Q: The target is a YkgJ family cysteine cluster protein from a Candidatus Pacearchaeota archaeon: MVKKTCKGCGAKCCRYIATEIDKPESKKDYQDIVWYLLHENVWIFIEEGKWYIQFNTDCKKLDENSKCSIYEKRPKICRDLDIESCERYGDGEAYDFLFKEPEEFIDYLKKKGKDTENLEIK

The starting nanobody, numbered sequentially, is: QVQLVESGGGLVQPRGSLRLSCAASGFTSTIQLMSWYRQAPGKEREMVSTIRIPRGYTNYSDSVKGRFTISRDNAKNTVYLHMNSLKPEDTAVYYCNAYSLTSNPWGQGTQVTVSS

Modelled complex:
């Protein structure tokens, strides 16, 4: 049985970055979320009560074969994550809510009883 | 900055189980990874398991794969190491490590002893 490495996993860990953002609470915050979601490859998600922004973008050091061209010189974060195998955490959805489009976020706000009139996009 | 506190270590019989906890506090919003390492007397510190924060990807060293499971409670900024089928070779001090955009701190460690 051949062990999976970062070279063999399709480089999924190199195709996005994500970080926590403050929970949106004001009308300005809601408009900012809509603005982010108007951009391609930008997602907003909620996981266990925390809000995150995700950018789906390939690392510049990925080559045409989905291999890292600087593997032996990878930044520490890349080395720390990818040891021998890469497994999906848990068996189900990794997040409670995922927004890929402004409309999904607006619908979420409506279900929470928020005023969304200033967020509608023509 | 980020501070880490491990707990849950102890003495356990072979083939027994333990759950370690690592609670993160302070400036936790930029944490990207949380990991468990271990160091037995006279040996180098070695990686045991790592979990991506956010989004759920994990890695395990070969020596623990299938026996240990890393998990998290994101709301509490806590990760767990569920250790099953423990062996005397798993005896070590277990350390929590966080990789954040601003720091890379270690916890003080928790002793796990698997007796014969």
């Amino acid at each position: 049985m051949v062990k999976k490495t970062c070279k063999g996993c399709g480089a999924k860990c190199c195709r996005y970055i994500a970080t926590e953002i403050d929970k949106p609470e004001s009308k300005k915050d809601y408009q900012d979320i809509v603005w982010y979601l108007l951009h391609e490859n930008v997602w907003i998600f909620i996981e266990e009560g925390k809000w995150y922004i995700q950018f789906n973008t390939d690392c510049k050091k990925l080559d045409e074969n989905s291999k890292c061209s600087i593997y032996e010189k990878r930044p520490k974060i890349c080395r720390d994550l990818d040891i021998e195998s890469c497994e999906r955490y848990g068996d189900g959805e990794a997040y409670d809510f995922l927004f890929k489009e402004p409309e999904e976020f607006i619908d979420y706000l409506k279900k929470k009883g928020k005023d969304t009139e200033n967020l509608e996009i023509k | 900055q980020v501070q880490l506190v491990e707990s849950g270590g102890g003495l356990v019989q072979p083939r027994g189980s333990l759950r370690l906890s690592c609670a993160a506090s302070g400036f936790t919003s930029t944490i990207q990874l949380m990991s468990w390492y271990r160091q037995a007397p006279g040996k180098e510190r070695e990686m045991v398991s790592t979990i991506r924060i956010p989004r759920g990807y994990t890695n395990y060293s070969d020596s623990v794969k299938g026996r240990f499971t890393i998990s998290r409670d994101n709301a509490k900024n806590t990760v767990y190491l569920h250790m099953n089928s423990l062996k005397p070779e798993d005896t070590a001090v277990y350390y929590c490590n966080a990789y954040s955009l601003t720091s890379n701190p270690w916890g003080q460690g928790t002793q796990v002893t698997v007796s014969s």

A: All structures and binding effects here come from computation, not measurement.

Q: What is the verdict on the nanobody swaps Arg52Lys/Pro54Val?

A: Detrimental, by prediction. In CDR2, Arg52 hydrogen-bonds to target Tyr16 and lies against Leu81, while Pro54 nestles among target Ala18, Phe45 and Tyr52. The variant cannot be placed reliably. Lysine offers fewer hydrogen-bond donors and valine lacks proline's rigid ring, so either could be responsible.

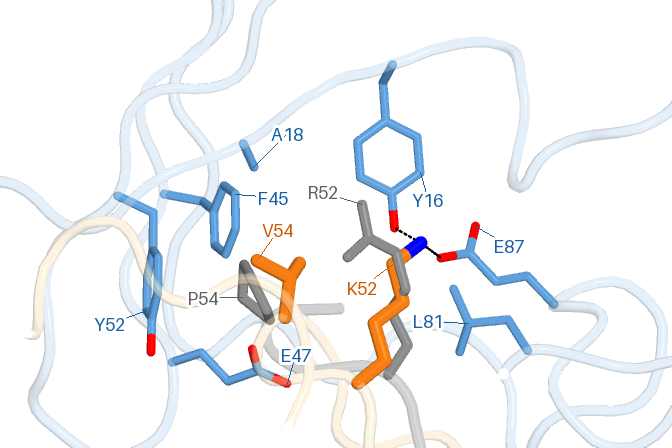
Arg52Lys/Pro54Val, with old side chains gray, new ones orange and target residues, including Tyr16, Phe45 and Tyr52, blue. In every panel, a dashed line is a polar contact in that particular model; a bond that most other predictions lack is treated as absent in the text.

Q: Would Ile53Thr help or hurt the interaction?

A: It is predicted to hurt. Ile53 only grazes target Tyr52, yet with threonine the binding position becomes uncertain. So small a contact doesn't explain the loss; perhaps isoleucine supports the shape of CDR2.

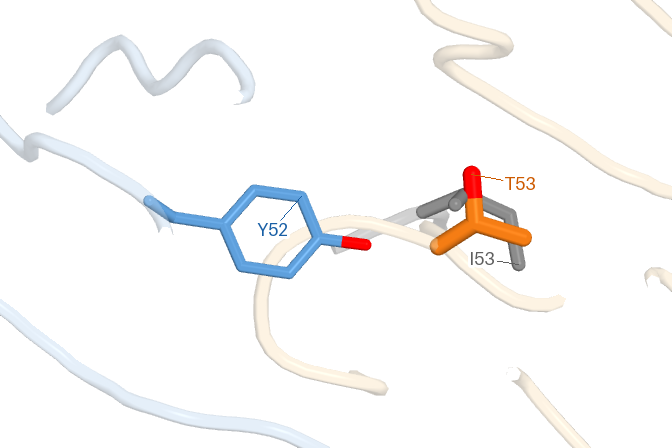
Ile53Thr beside target Tyr52.

Q: If the parent sequence acquires Thr30Ser/Thr50Ser, which way does binding move?

A: Upward, in the model, and both swaps carry forward. In CDR1, position 30 gives up a faint contact with target Thr19. In CDR2, Ser50 keeps the hydrogen bond to the target's Asp80 backbone but leaves Leu81. Binder Asn59 now bonds to that backbone too, and Tyr57 reaches target Lys12 and Leu81, although Gln32 loses target Ile77. Shedding two methyl groups may let the loops settle better.

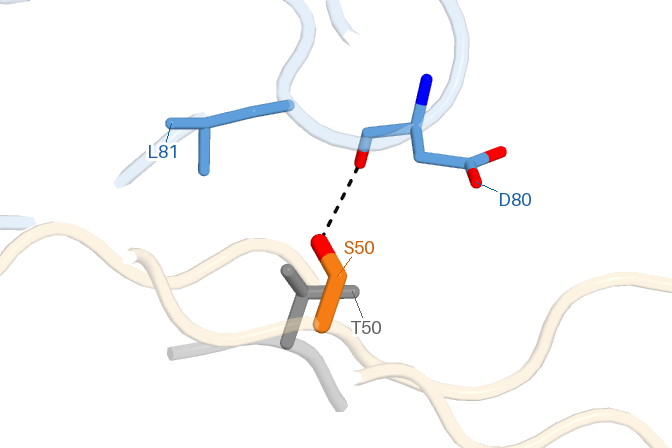
Thr50Ser beside target Asp80 and Leu81.

Q: Up, down or flat: how does Tyr57Trp affect binding?

A: Down, as computed. This CDR2 tyrosine rests against target Cys6, Lys12, Cys13, Tyr16, Leu81 and Arg88. Tryptophan adds Cys9 but loses Tyr16 and Leu81, while binder Ile51 and Gly56 lose their hold on target Tyr89. The larger ring seems to displace the loop.

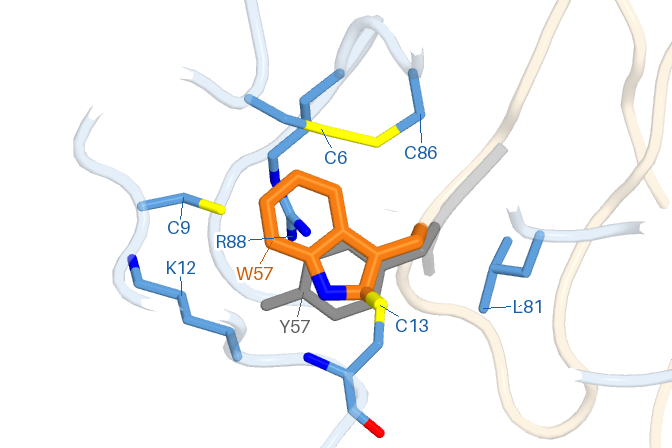
Tyr57Trp among target Cys6, Cys9, Lys12, Cys13, Leu81 and Arg88.

Q: How would Arg52Lys/Tyr99Glu change the interaction?

A: It is expected to weaken it greatly. The parent's Arg52 bonds to the backbone of target Cys13 and Tyr16, and Tyr99 in CDR3 covers target Ile77. No dependable complex emerges for the variant. Lysine may fail to bridge those backbone groups, and glutamate puts a charge beside a hydrophobic side chain.

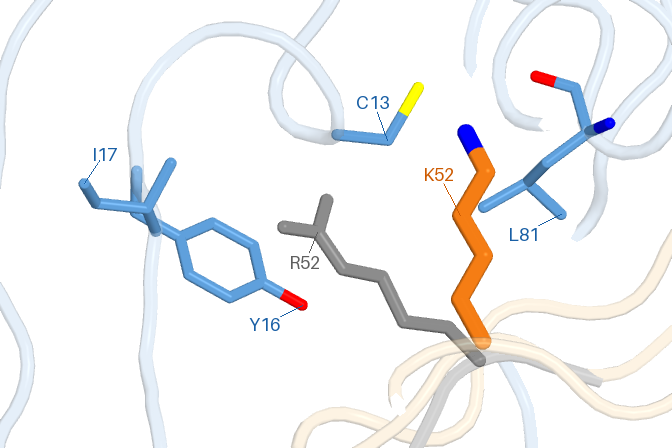
Arg52Lys, overlaid on the earlier design's pose, near target Cys13, Tyr16 and Leu81.

Q: Does Ile51Phe/Leu101Phe make the binder stick better?

A: No, predicted binding stays about level, so the parent sequence stands. Phe51 in CDR2 touches target Tyr89 as isoleucine does, and Phe101 in CDR3 makes fuller contact with target Thr19. Binder Ser29 gains a hydrogen bond to Thr19, but Tyr60 and Asn104 lose target Glu87 and Lys76, respectively. The changes appear to cancel.

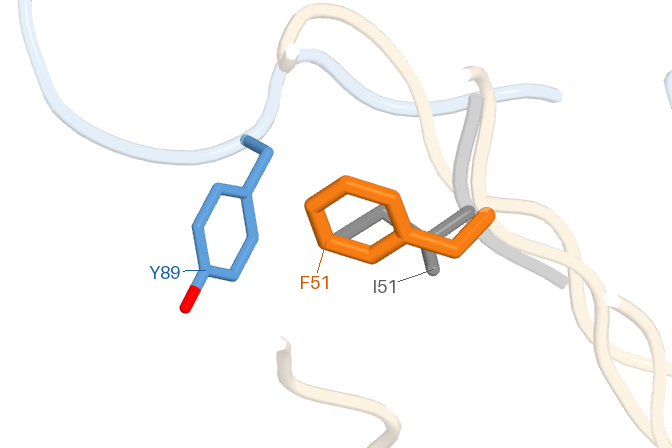
Ile51Phe beside target Tyr89.

Q: What is the verdict on Leu33Ile/Asn59Tyr?

A: Strongly detrimental, in the prediction. Leu33 in CDR1 meets target Ile77, Asp80 and Leu81, while Asn59 in CDR2 hydrogen-bonds to the target's Asp80 backbone and Ser85. The variant has no trustworthy placement. A ring may not fit where the small amide sits, though isoleucine's different branching could also matter.

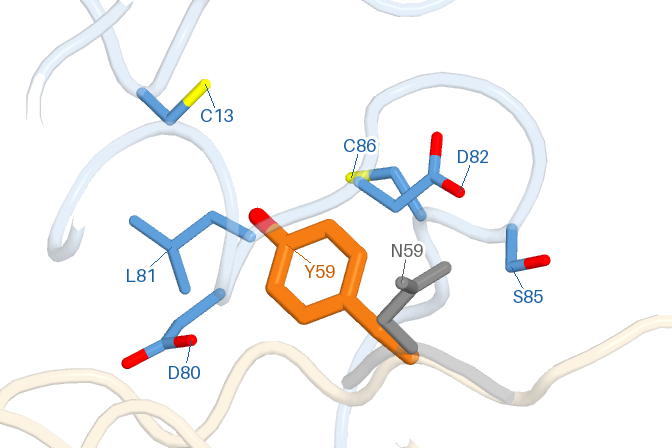
Asn59Tyr near target Asp80, Leu81, Ser85 and Cys86.

Q: Would Leu33Ala/Gly56His help or hurt?

A: The model says it helps, and the pair joins the parent sequence. Ala33 keeps only target Ile77, while binder Ser35 gains a hydrogen bond to target Asp80 and framework Tyr37 reaches target Lys76. In CDR2, position 56 trades a backbone bond with target Tyr89 for one with Glu47. Some contacts go, including binder Pro54's with target Phe45. The smaller alanine may let the target's helix approach, but neither swap can be credited alone.

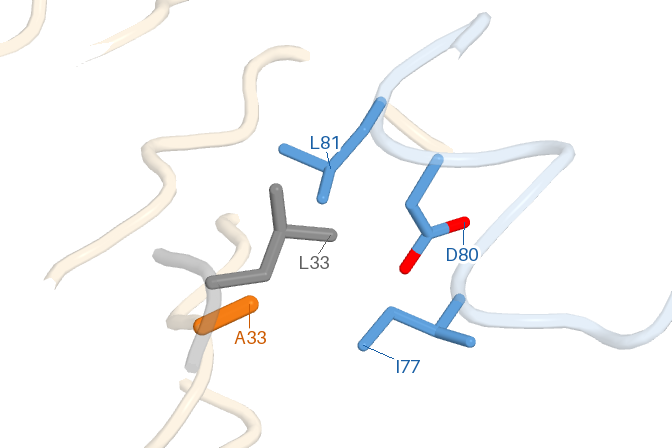
Leu33Ala facing target Ile77, Asp80 and Leu81.

Q: If the parent sequence takes Pro54Val/His56Gly, where does binding go?

A: Sharply downward, by prediction. Pro54 sits against target Ala18 and Tyr52, and His56 bonds through its backbone to target Glu47. The variant's placement is unresolved. Earlier parents accommodate Gly56, which casts suspicion on valine, although glycine might suit the shifted interface less well.

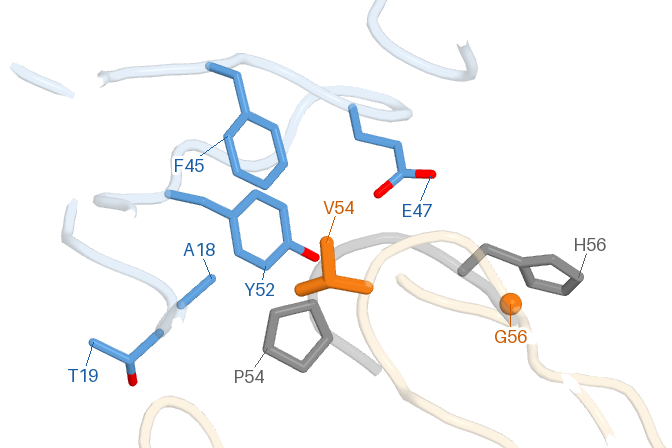
Pro54Val/His56Gly near target Ala18, Glu47 and Tyr52.

Q: Up, down or flat for Leu101Val?

A: Up, as modelled, and it is kept. Leucine at this CDR3 position just brushes target Thr19, and valine has no lasting target contact. Binder Gln32, however, gains a hydrogen bond to the target's Ala18 backbone. The benefit looks indirect, as the fuller contact of Phe101 brings no gain in its paired trial.

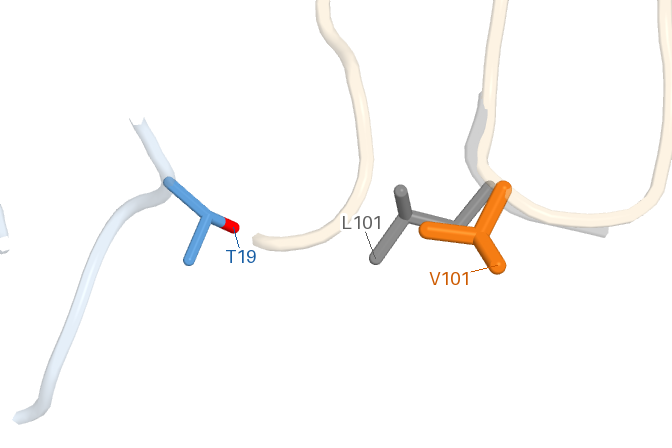
Leu101Val near target Thr19.

Q: How would Ser29Tyr/Asn59Phe change the interaction?

A: It would weaken it severely, the model suggests. Ser29 in CDR1 touches target Glu20, and Asn59 bonds to the target's Asp80 backbone beside Leu81. No convincing complex forms. Phenylalanine cannot supply that side-chain hydrogen bond, and both aromatics tried at 59 appear in losing pairs, but Tyr29 may add crowding of its own.

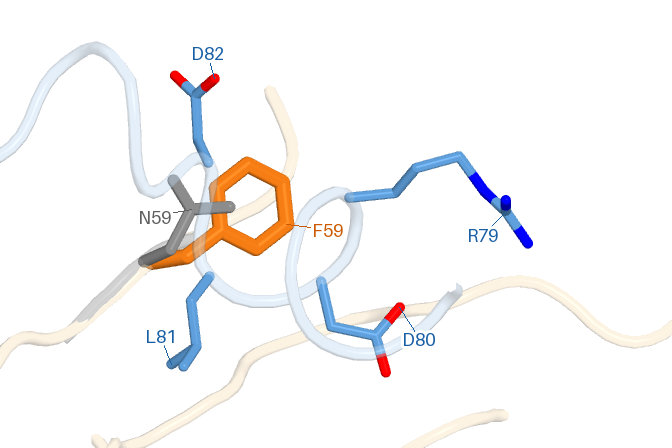
Asn59Phe, overlaid on the earlier design's pose, near target Asp80 and Leu81.

Q: Does Arg52Gly/Pro54Val make the binder stick better?

A: No, predicted binding is far worse. Arg52 lies along target Cys13, Tyr16 and Leu81 and bonds to the Tyr16 backbone, while Pro54 meets target Ala18 and Tyr52. The model cannot settle on a fit for the variant. Losing both the long side chain and the ring plausibly leaves CDR2 hollow and floppy.

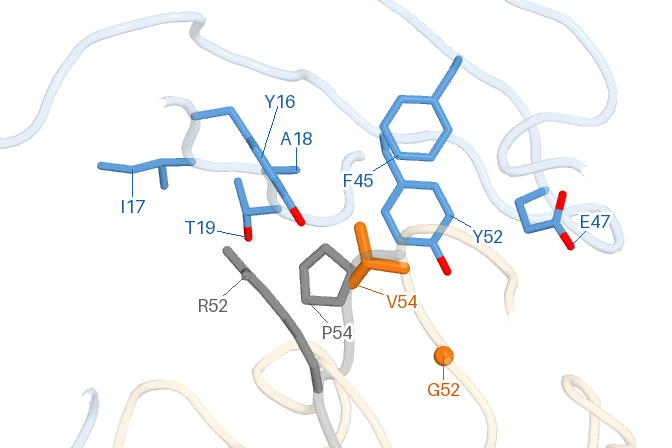
Arg52Gly/Pro54Val near target Tyr16, Ala18 and Tyr52.

Q: What is the verdict on Ile51Leu/Arg52Glu?

A: Heavily detrimental, as computed, with no reliable bound arrangement. Ile51 hardly reaches target Leu81, so Arg52 is the likelier cause. Glutamate reverses its charge and cannot donate a hydrogen bond to the target's Tyr16 backbone. Charge alone may not suffice, since the lysine variants also lose.

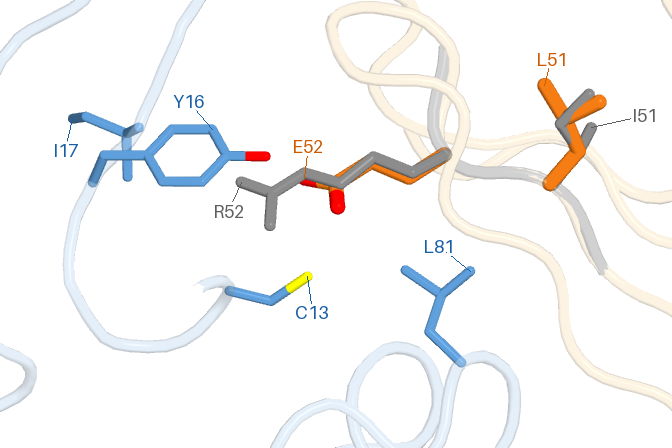
Ile51Leu/Arg52Glu, overlaid on the earlier design's pose, near target Cys13, Tyr16 and Leu81.

Q: Would Ser35Arg/Pro54Ala help or hurt?

A: It is predicted to hurt badly. Ser35 in CDR1 hydrogen-bonds to target Asp80, and Pro54 fits against target Ala18 and Tyr52. Where the variant sits is unclear. Arginine could in principle pair with aspartate, but may be too long for this space, and alanine, like valine, gives up proline's backbone constraint.

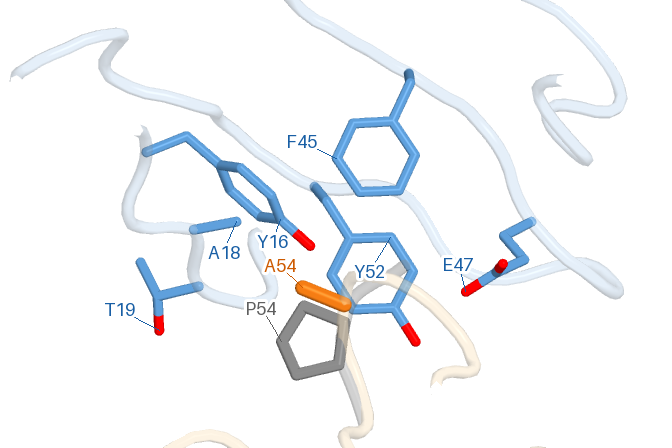
Pro54Ala, overlaid on the earlier design's pose, near target Ala18, Phe45 and Tyr52.

Q: If the parent sequence acquires Arg55Gly/Tyr99Ser, which way does binding move?

A: Steeply downward, in the model. Arg55 in CDR2 lies against target Tyr16, Phe45 and Tyr95 and hydrogen-bonds to Glu47, Gln54 and Tyr95; glycine retains only a trace of contact with Tyr16. Ser99 still touches target Ile77 but loses tyrosine's hydrogen bonds to Lys76 and Asp80. Binder Ala33 and Pro54 pick up contacts, apparently too little to replace two long side chains.

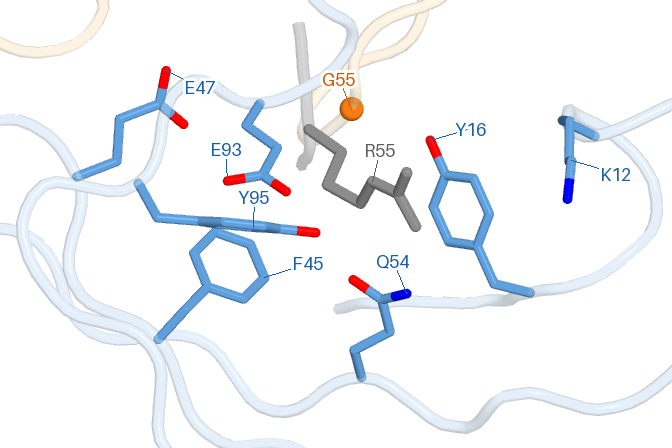
Arg55Gly near target Tyr16, Phe45, Glu47, Gln54 and Tyr95.

Q: Up, down or flat for Ser50Lys/Arg55Leu?

A: Far down, by prediction, and the variant cannot be positioned with confidence. Ser50 tucks against target Asp80 and Leu81, bonding to the Asp80 backbone, where lysine probably lacks room. Leucine could touch the aromatic rings around Arg55 but, like glycine, offers no side-chain hydrogen bonds to target Gln54 or Tyr95.

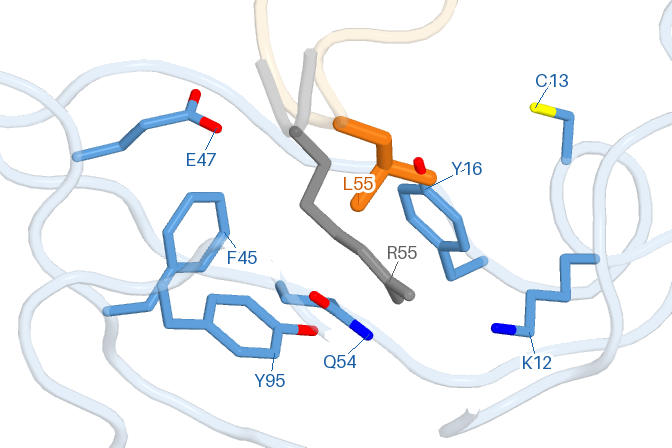
Arg55Leu, overlaid on the earlier design's pose, near target Tyr16, Phe45, Gln54 and Tyr95.

Q: How would Ile53Trp/His56Phe change the interaction?

A: It is expected to weaken it greatly. Ile53 only skims target Glu47 and Tyr52, and His56 bonds to Glu47 through its backbone, as phenylalanine could too. The variant has no clear binding position, which these contacts don't explain. As with threonine at 53, a disturbed loop shape is possible.

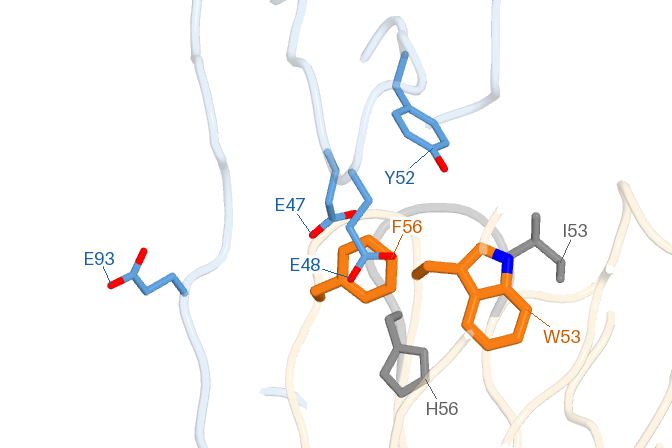
Ile53Trp/His56Phe near target Glu47, Glu48 and Tyr52.

Q: Which design comes out best overall?

A: The one carrying Thr30Ser/Leu33Ala/Thr50Ser/Gly56His/Leu101Val. Its predicted binding is far better than that of the starting nanobody, though the modelled interface is only moderately certain.

Its sequence is: QVQLVESGGGLVQPRGSLRLSCAASGFTSSIQAMSWYRQAPGKEREMVSSIRIPRHYTNYSDSVKGRFTISRDNAKNTVYLHMNSLKPEDTAVYYCNAYSVTSNPWGQGTQVTVSS

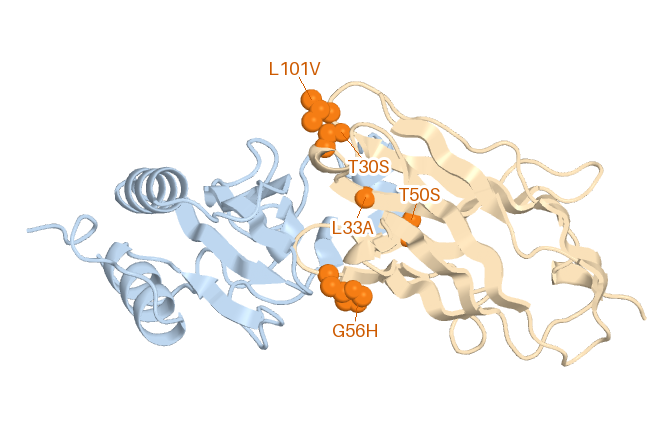
The final complex, with the target pale blue, the binder pale orange and side chains that differ from the start as orange spheres.

Q: What does this target want from a binder?

A: The predictions favor a CDR2 fitted to the target's Tyr16, Phe45, Tyr52 and Tyr95. That means long, hydrogen-bonding arginines at binder positions 52 and 55, a rigid Pro54 and a hydrophobic Ile53, with the backbone of His56 reaching target Glu47. Binder Tyr57 covers target Cys13 and Leu81 and fares better than tryptophan.

Against the target's Lys76, Ile77, Asp80 and Leu81, they favor compact binder residues: Ala33 for hydrophobic contact, and Ser35, Ser50 and Asn59 for hydrogen bonds to Asp80. Binder Tyr37 and Tyr99 bond to both Lys76 and Asp80. At the edge, valine beats leucine at 101.

They argue against replacing either arginine or the proline, shortening Tyr99, or putting bulk at 35, 50 or 59. Most of that evidence comes from paired swaps, so the role of any one position remains an inference.